# Exploring an antibody interface with a helix-turn-helix regulator

The target is a helix-turn-helix transcriptional regulator from Bacilli: MSNFGSDVFEELERKGITQRQLAQALGISAPYLNDILNGRREATLQKERIKAYLKEKEEAKHGQR

The starting antibody Fv, numbered sequentially along each chain: VH: QVQLVESGGGVVRPGRSLRLSCAASGFTFSSYTMNWVRQAPGKGLEWVAYIYDDGNVKYYRDSVKGRFTISRDDSKNTLYLQMNSLRTEDTAVYYCARDDRSDSGSTYQSIGFAVWGLGTTVTVSS VL: DIVMTQSPLSLSVTPGEPASISCRSSQSLLSNQGNNFLDWYLQKPGHSPQLLIYLASNRASGVPDRFSGSGSGTEYTLKISRVEAEDVGVYYCMQSFSDLLTFGQGTKLEIK

Computed backbone of the complex, before any changes:
């Protein structure tokens, strides 16, 4: 079973990105993002946007080194 | 002084409409998720609806979905509940409540309904 | 909807004695991040509700330390170590795990 929220929290910690920063980058409410990550909301499109954003940040980091 | 003040309650017949207002002061209204909670006479608390701070995402209890609309006007620091097609079972005191979060930078956490208004009474009777 | 069931529904306590109120949910309220999305509220006679406990065990600002919350998953308890006259009223648990929030039916606490 996928643990989307836990995976995102771990990745944010590893990358030094706050939940507020992620919400700002996605243009959504920080409380709403927090509720998605805690599994309190069905938000398939937002989950895909979160995954895409974090993948983009990882690729940019590799490109620097 | 942090304050929430509801208004717009009254006595109406079934099938009519009312609009409730909740005036906020003493805090940055646009930063908070807001809720309506009601209490029928002699009964317990019942959550009605909430709206996120950005005004875009809203949730309703099933029994009011399609009849009630929650909205906010951040320029007026006011939360609204438009109640259409009122039924006798909608008779209650209606409270607005502020949903609080703590944000310490690296930790973001729910606190719950930390601030409540005094309520406004809606009576639906024939 | 997640059904919240409180027990007892009414409680009569001698001042200075402990009180315990339980709340059971029809589904787990424990998130994958280890948070239990369960709050406790007190409504004193003639007043609006006030927050006592959030995330199952954290006291809200200004709440005396004689109030404590515990539990996880589907079972939660509010304890008052020594009941005082000002503690009379109706106690509600509420779950915020679901997108549709629900309260328990309430527990009325009275002084003997």

All structures and binding outcomes here are computed predictions, not measurements.

## Light p.Ser96Trp

Problem: After the light p.Ser96Trp mutation, does predicted binding to the target go down?

Solution: Yes, it drops below that of the reference, the best design so far, which is initially the starting antibody. In CDR-L3, tryptophan keeps serine's backbone hydrogen bond to target Arg40 and adds packing against it. However, heavy Ser110 loses its hydrogen bond to that arginine and light Asp99 loses its packing against target Arg41, suggesting that the bulky ring disturbs its neighbours.

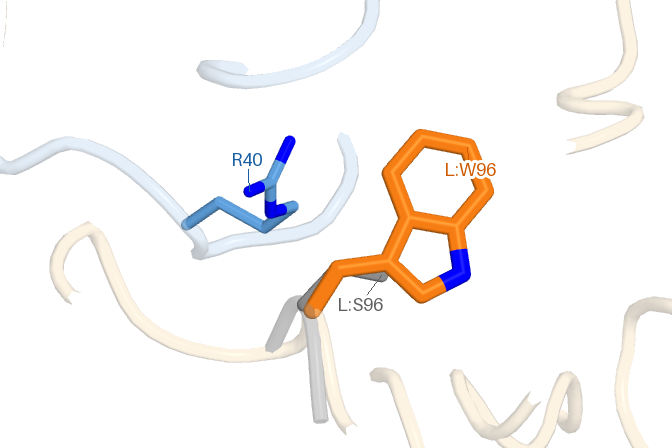
Light p.Ser96Trp beside target Arg40, with the old side chain gray, the new one orange and target residues blue. Each close-up shows one of several predicted models, with close polar atoms joined by dashes; the discussion ignores those that don't recur across predictions.

## Heavy p.Phe113Met

Problem: Tell me whether the heavy p.Phe113Met variant gains or loses predicted affinity.

Solution: Neither; predicted affinity is about the same, and the reference stays. Neither hydrophobic side chain makes lasting contact with the target from this CDR-H3 position. Heavy Asp103 gains packing against target Arg20, without evident benefit.

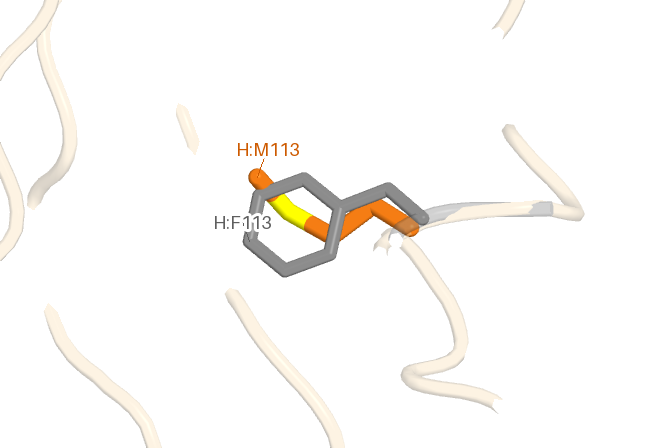
Heavy p.Phe113Met, with no target residue near enough to draw.

## Heavy p.Arg101Gln

Problem: How does the heavy p.Arg101Gln variant compare with the reference in predicted affinity?

Solution: It falls short and is set aside. In CDR-H3, arginine forms a salt bridge with target Asp35, rests against target Pro31 and hydrogen-bonds to that proline's backbone. Glutamine only grazes the proline. Heavy Ser110 also loses its bond to target Arg40, although heavy Asp54 gains one to the backbone of target Ser29. Arginine's reach and charge probably outweigh any repulsion from nearby target Arg40.

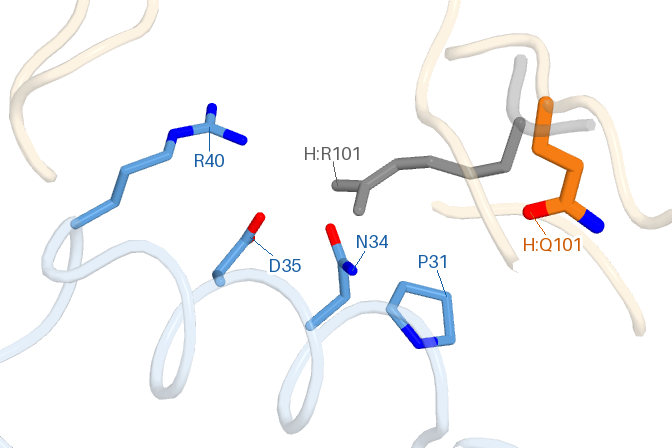
Heavy p.Arg101Gln with target Pro31, Asn34, Asp35 and Arg40.

## Heavy p.Thr33Tyr/p.Tyr108Phe

Problem: After the heavy p.Thr33Tyr/p.Tyr108Phe mutations, does modelled binding go down?

Solution: Yes, it falls sharply, and the reference stays. Beforehand, heavy Thr33 in CDR-H1 brushes target Pro31, while heavy Tyr108 in CDR-H3 lies against target Ala30, Pro31 and Asn34. The variant cannot be placed reliably on the target. Added bulk at the first site or the missing hydroxyl at the second could be responsible, but their effects cannot be separated.

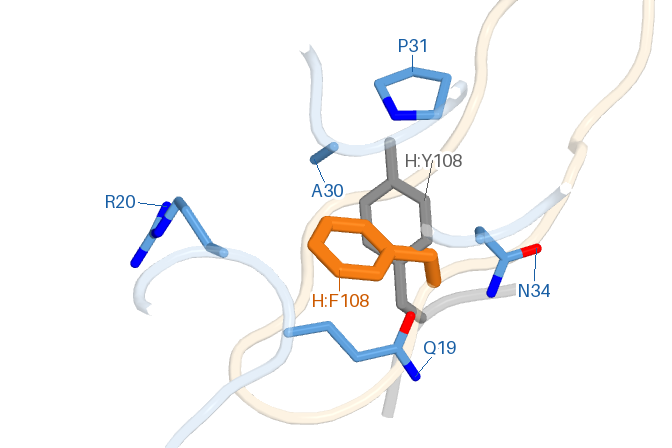
Heavy p.Tyr108Phe with target Gln19, Arg20, Ala30, Pro31 and Asn34.

## Heavy p.Asp53Asn

Problem: Tell me whether the heavy p.Asp53Asn variant gains or loses computed affinity.

Solution: It loses computed affinity and is not kept. In CDR-H2, aspartate hydrogen-bonds to target Ser29 and packs against target Pro31. Asparagine preserves only the packing. The two are similar in size, so the charged carboxylate is probably the better partner for the serine hydroxyl.

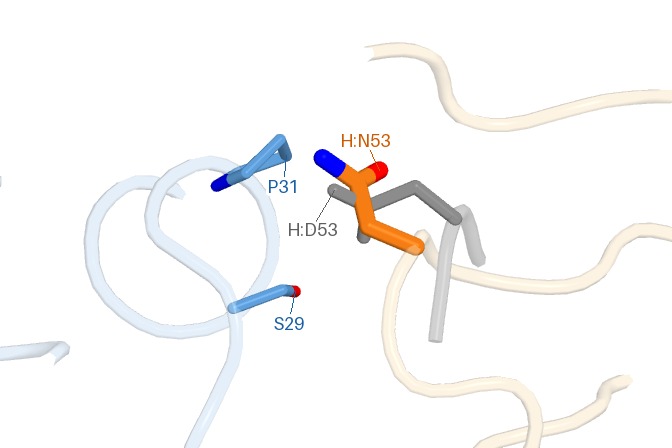
Heavy p.Asp53Asn with target Ser29 and Pro31.

## Light p.Ser98Thr

Problem: How does the light p.Ser98Thr variant compare with the reference in expected affinity?

Solution: It matches the reference closely and is not adopted. Serine in CDR-L3 only skims target Arg40 and Arg41, whereas threonine bonds to the latter through its own backbone. A new hydrogen bond may bring little when it replaces one to water.

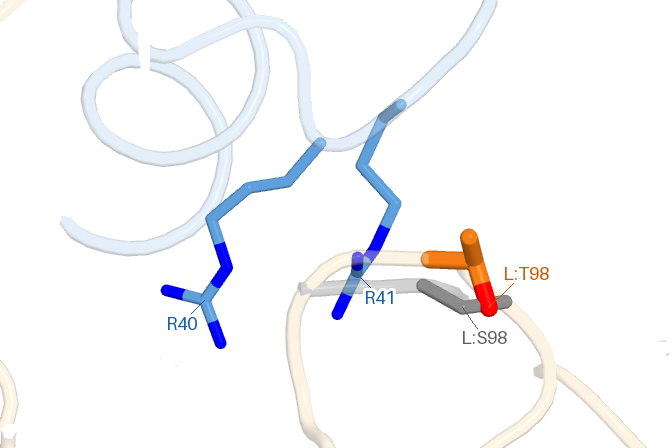
Light p.Ser98Thr with target Arg40 and Arg41.

## Heavy p.Tyr50Pro/p.Arg101His

Problem: After the heavy p.Tyr50Pro/p.Arg101His mutations, does predicted binding go down?

Solution: Yes, it goes down, and neither is kept. Proline in CDR-H2 gives up tyrosine's faint contact with target Arg41. Histidine retains none of arginine's contacts with target Pro31 and Asp35, and heavy Ser110 loses its bond to target Arg40. The missing salt bridge is a plausible cause, though proline could also distort the backbone.

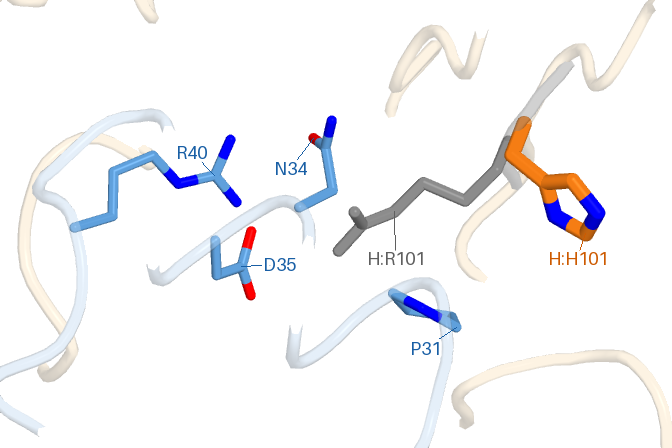
Heavy p.Arg101His with target Pro31, Asn34, Asp35 and Arg40.

## Heavy p.Arg101Leu/light p.Ser96Tyr

Problem: Tell me whether the heavy p.Arg101Leu/light p.Ser96Tyr variant gains or loses modelled affinity.

Solution: It loses modelled affinity, so the reference stands. Leucine sits against target Pro31 and Asn34 but cannot replace the salt bridge to target Asp35. Light Tyr96 keeps the backbone bond to target Arg40, while heavy Ser110 loses its bond to that residue. Heavy Tyr108 trades packing against target Pro31 for target Gln19. Hydrophobic contact seems a poor substitute for charge pairing, but either mutation may contribute.

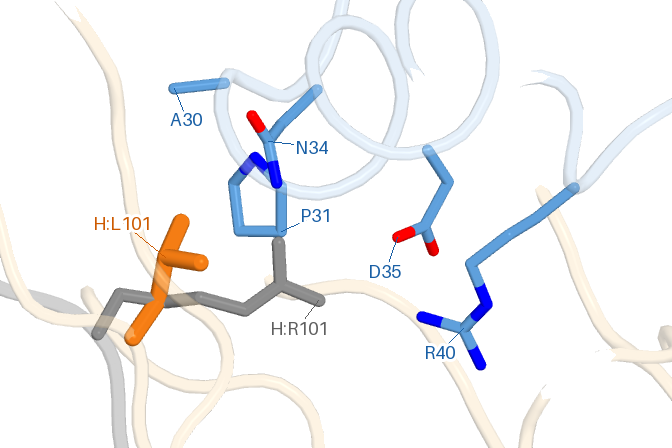
Heavy p.Arg101Leu with target Ala30, Pro31, Asn34, Asp35 and Arg40.

## Light p.Phe97Gln

Problem: How does the light p.Phe97Gln variant compare with the reference in predicted affinity?

Solution: It outperforms the reference and takes its place. Phenylalanine in CDR-L3 just reaches target Arg40, and glutamine makes only glancing contact with target Gly39, Arg40 and Arg41. A polar side chain may suit this charged loop better, but the contacts do not explain the gain.

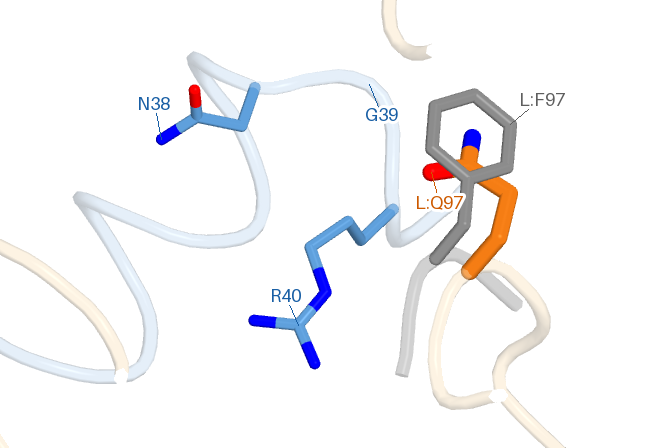
Light p.Phe97Gln with target Asn38, Gly39 and Arg40.

## Light p.Ser98Asn

Problem: After the light p.Ser98Asn mutation, does computed binding go down?

Solution: No, it stays about level, and serine is retained. Like threonine earlier, asparagine replaces faint contacts with target Arg40 and Arg41 by a bond from its own backbone to the latter. Again, that bond brings no clear advantage.

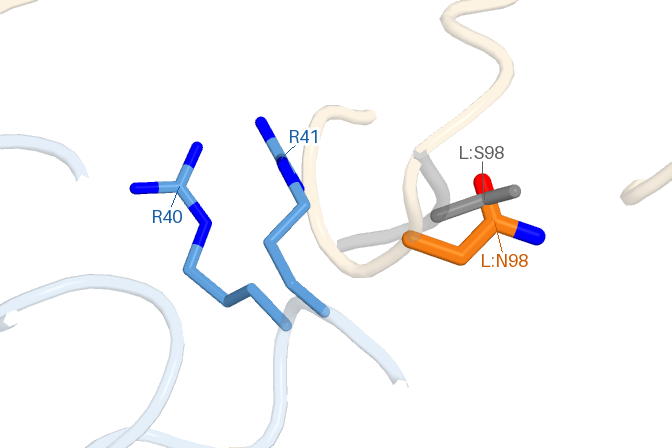
Light p.Ser98Asn with target Arg40 and Arg41.

## Heavy p.Asp53Asn with light Gln97 present

Problem: Tell me whether heavy p.Asp53Asn gains or loses predicted affinity now that the reference carries light Gln97.

Solution: It loses a great deal of predicted affinity, and aspartate stays. The reference has the hydrogen bond to target Ser29 and packing against target Pro31, but the variant has no dependable bound arrangement. This supports a need for the carboxylate, without explaining why the penalty is larger here.

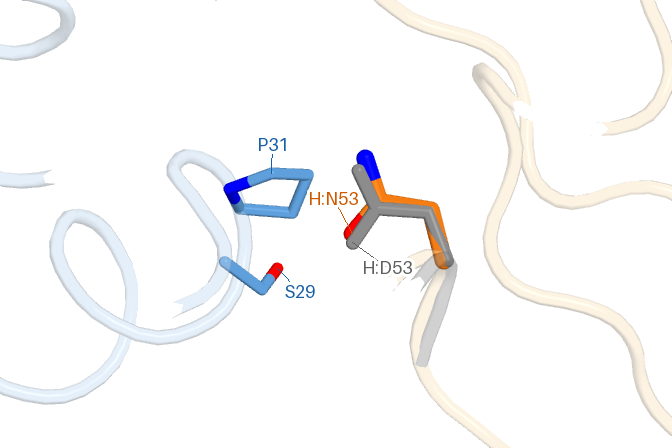
Heavy p.Asp53Asn laid onto the earlier design's pose, with target Ser29 and Pro31.

## Heavy p.Thr33Glu

Problem: How does the heavy p.Thr33Glu variant compare with the reference in modelled affinity?

Solution: It is a close match and is not carried forward. Glutamate packs against target Pro31, which threonine hardly reaches. Heavy Tyr108 gains a hydrogen bond to target Arg20, and light Asp99 bonds backbone to backbone with target Arg40. Meanwhile, heavy Tyr50 loses a hydrogen bond and packing with target Arg41, and heavy Asp54 loses packing with target Ser29. The changes appear to cancel.

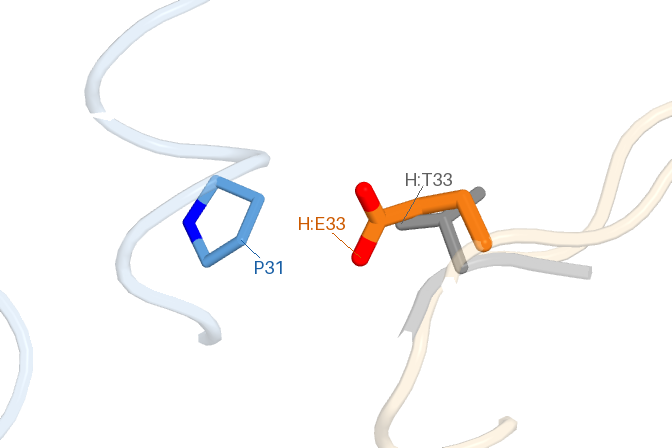
Heavy p.Thr33Glu with target Pro31.

## Heavy p.Asp54Glu/light p.Leu100Pro

Problem: After the heavy p.Asp54Glu/light p.Leu100Pro mutations, does expected binding go down?

Solution: Yes, it declines, and both are dropped. Glutamate in CDR-H2 keeps aspartate's packing against target Ser29, and neither leucine nor proline in CDR-L3 steadily engages the target. Light Asp99 gains a salt bridge to target Arg41, and heavy Tyr108 meets target Gln19. However, heavy Tyr50 and light Gln33 lose hydrogen bonds to target Arg41 and Ser6 respectively, and heavy Asp53 loses packing against target Pro31. Either mutation could drive this rearrangement.

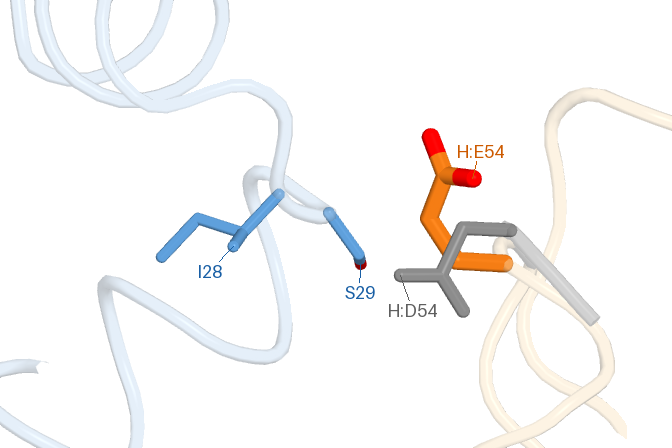
Heavy p.Asp54Glu with target Ile28 and Ser29.

## Heavy p.Asp54Tyr

Problem: Tell me whether the heavy p.Asp54Tyr variant gains or loses computed affinity.

Solution: It loses computed affinity, leaving the reference in place. Tyrosine extends aspartate's packing against target Ser29 to include target Ile28, but heavy Tyr50 loses its hydrogen bond and packing with target Arg41. As with glutamate, a larger side chain may shift CDR-H2 unfavorably.

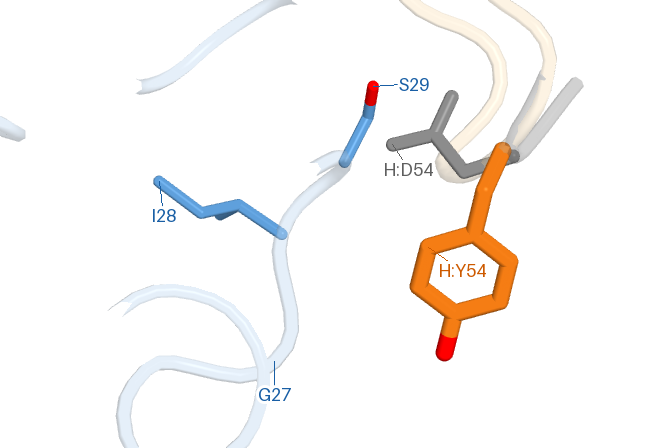
Heavy p.Asp54Tyr with target Gly27, Ile28 and Ser29.

## Heavy p.Ser110Glu

Problem: How does the heavy p.Ser110Glu variant compare with the reference in predicted affinity?

Solution: It roughly matches the reference, which stays. In CDR-H3, serine's hydrogen bond to target Arg40 becomes a salt bridge. Glutamate also lies near the negative target Asp35, so repulsion may offset the attraction.

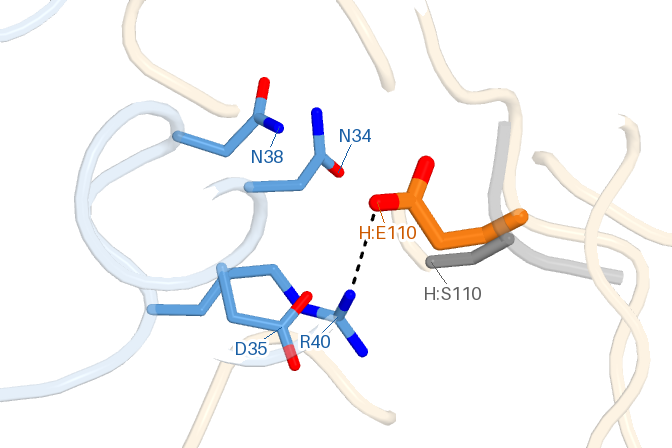
Heavy p.Ser110Glu with target Asn34, Asp35, Asn38 and Arg40.

## Heavy p.Ser106Asp

Problem: After the heavy p.Ser106Asp mutation, does modelled binding go down?

Solution: No, it goes up instead, and this variant becomes the reference. Serine in CDR-H3 has no lasting target contact. Aspartate packs against target Thr18 and Gln19, hydrogen-bonds to the backbone of target Gln19 and Arg20, and bonds to that glutamine through its own backbone. Exposed backbone NH groups at the start of this helix probably welcome a carboxylate. Heavy Tyr108 also gains packing against target Gln19, and light Asn32 bonds to the backbone of target Leu37.

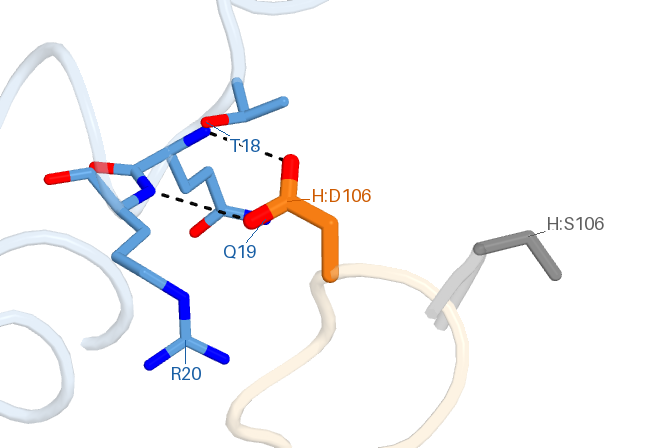
Heavy p.Ser106Asp with target Thr18, Gln19 and Arg20, the earlier binder laid onto the variant's pose.

## Heavy p.Ser110Val/light p.Ser31Gly

Problem: Tell me whether the heavy p.Ser110Val/light p.Ser31Gly variant gains or loses predicted affinity.

Solution: It gains predicted affinity, and both mutations are kept. In the current reference, heavy Ser110 only brushes target Arg40, and valine lightly touches target Asp35 and Arg40. In CDR-L1, serine and glycine alike graze target Asn38. These slight contacts do not explain the gain, and neither mutation can be credited alone.

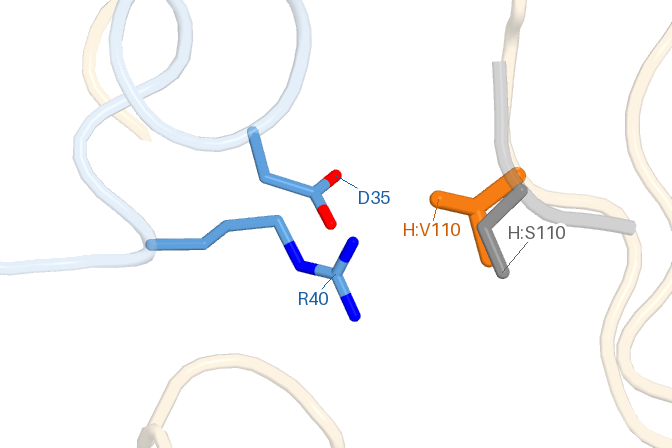
Heavy p.Ser110Val with target Asp35 and Arg40.

## What this target wants from a binder

The best design overall combines heavy p.Ser106Asp/p.Ser110Val with light p.Ser31Gly/p.Phe97Gln. Its predicted binding is far better than the starting antibody's, and its interface is modelled with confidence.

Its sequence: VH: QVQLVESGGGVVRPGRSLRLSCAASGFTFSSYTMNWVRQAPGKGLEWVAYIYDDGNVKYYRDSVKGRFTISRDDSKNTLYLQMNSLRTEDTAVYYCARDDRSDSGDTYQVIGFAVWGLGTTVTVSS VL: DIVMTQSPLSLSVTPGEPASISCRSSQSLLGNQGNNFLDWYLQKPGHSPQLLIYLASNRASGVPDRFSGSGSGTEYTLKISRVEAEDVGVYYCMQSQSDLLTFGQGTKLEIK

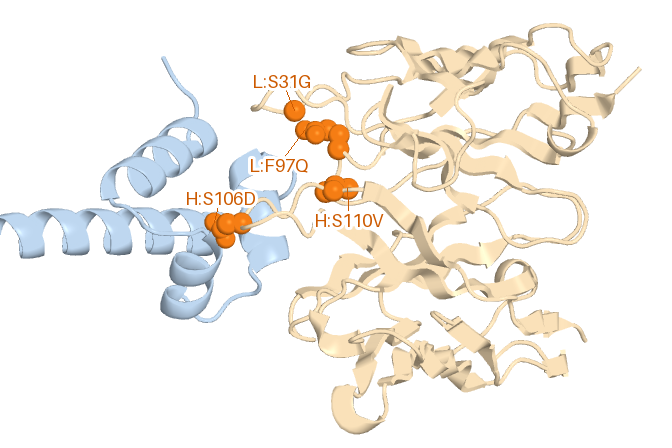
The final complex, with the target pale blue, the binder pale orange and side chains that differ from the start as orange spheres.

The predictions favor precisely placed charged side chains: heavy Arg101 paired with target Asp35, heavy Asp53 bonded to target Ser29, and heavy Asp106 against the backbone of target Gln19 and Arg20.

Aromatic residues surround these anchors, although their individual contributions are not isolated. Heavy Tyr52 and Tyr108 cover the helix around target Pro31, heavy Tyr50 and Tyr59 meet target Arg41, and light Phe37 lies against target Arg40. The polar light Asn32 and Gln33 supply hydrogen bonds around target Asn3 and Ser6.

The predictions also favor glutamine at light 97, valine at heavy 110 together with glycine at light 31, and the compact original residues at heavy 54 and light 96. They argue against adding bulk at those last two sites, neutralizing heavy Asp53 or Arg101, and combining heavy Tyr33 with Phe108. An extra contact offers little predicted benefit when it displaces existing ones or brings like charges together.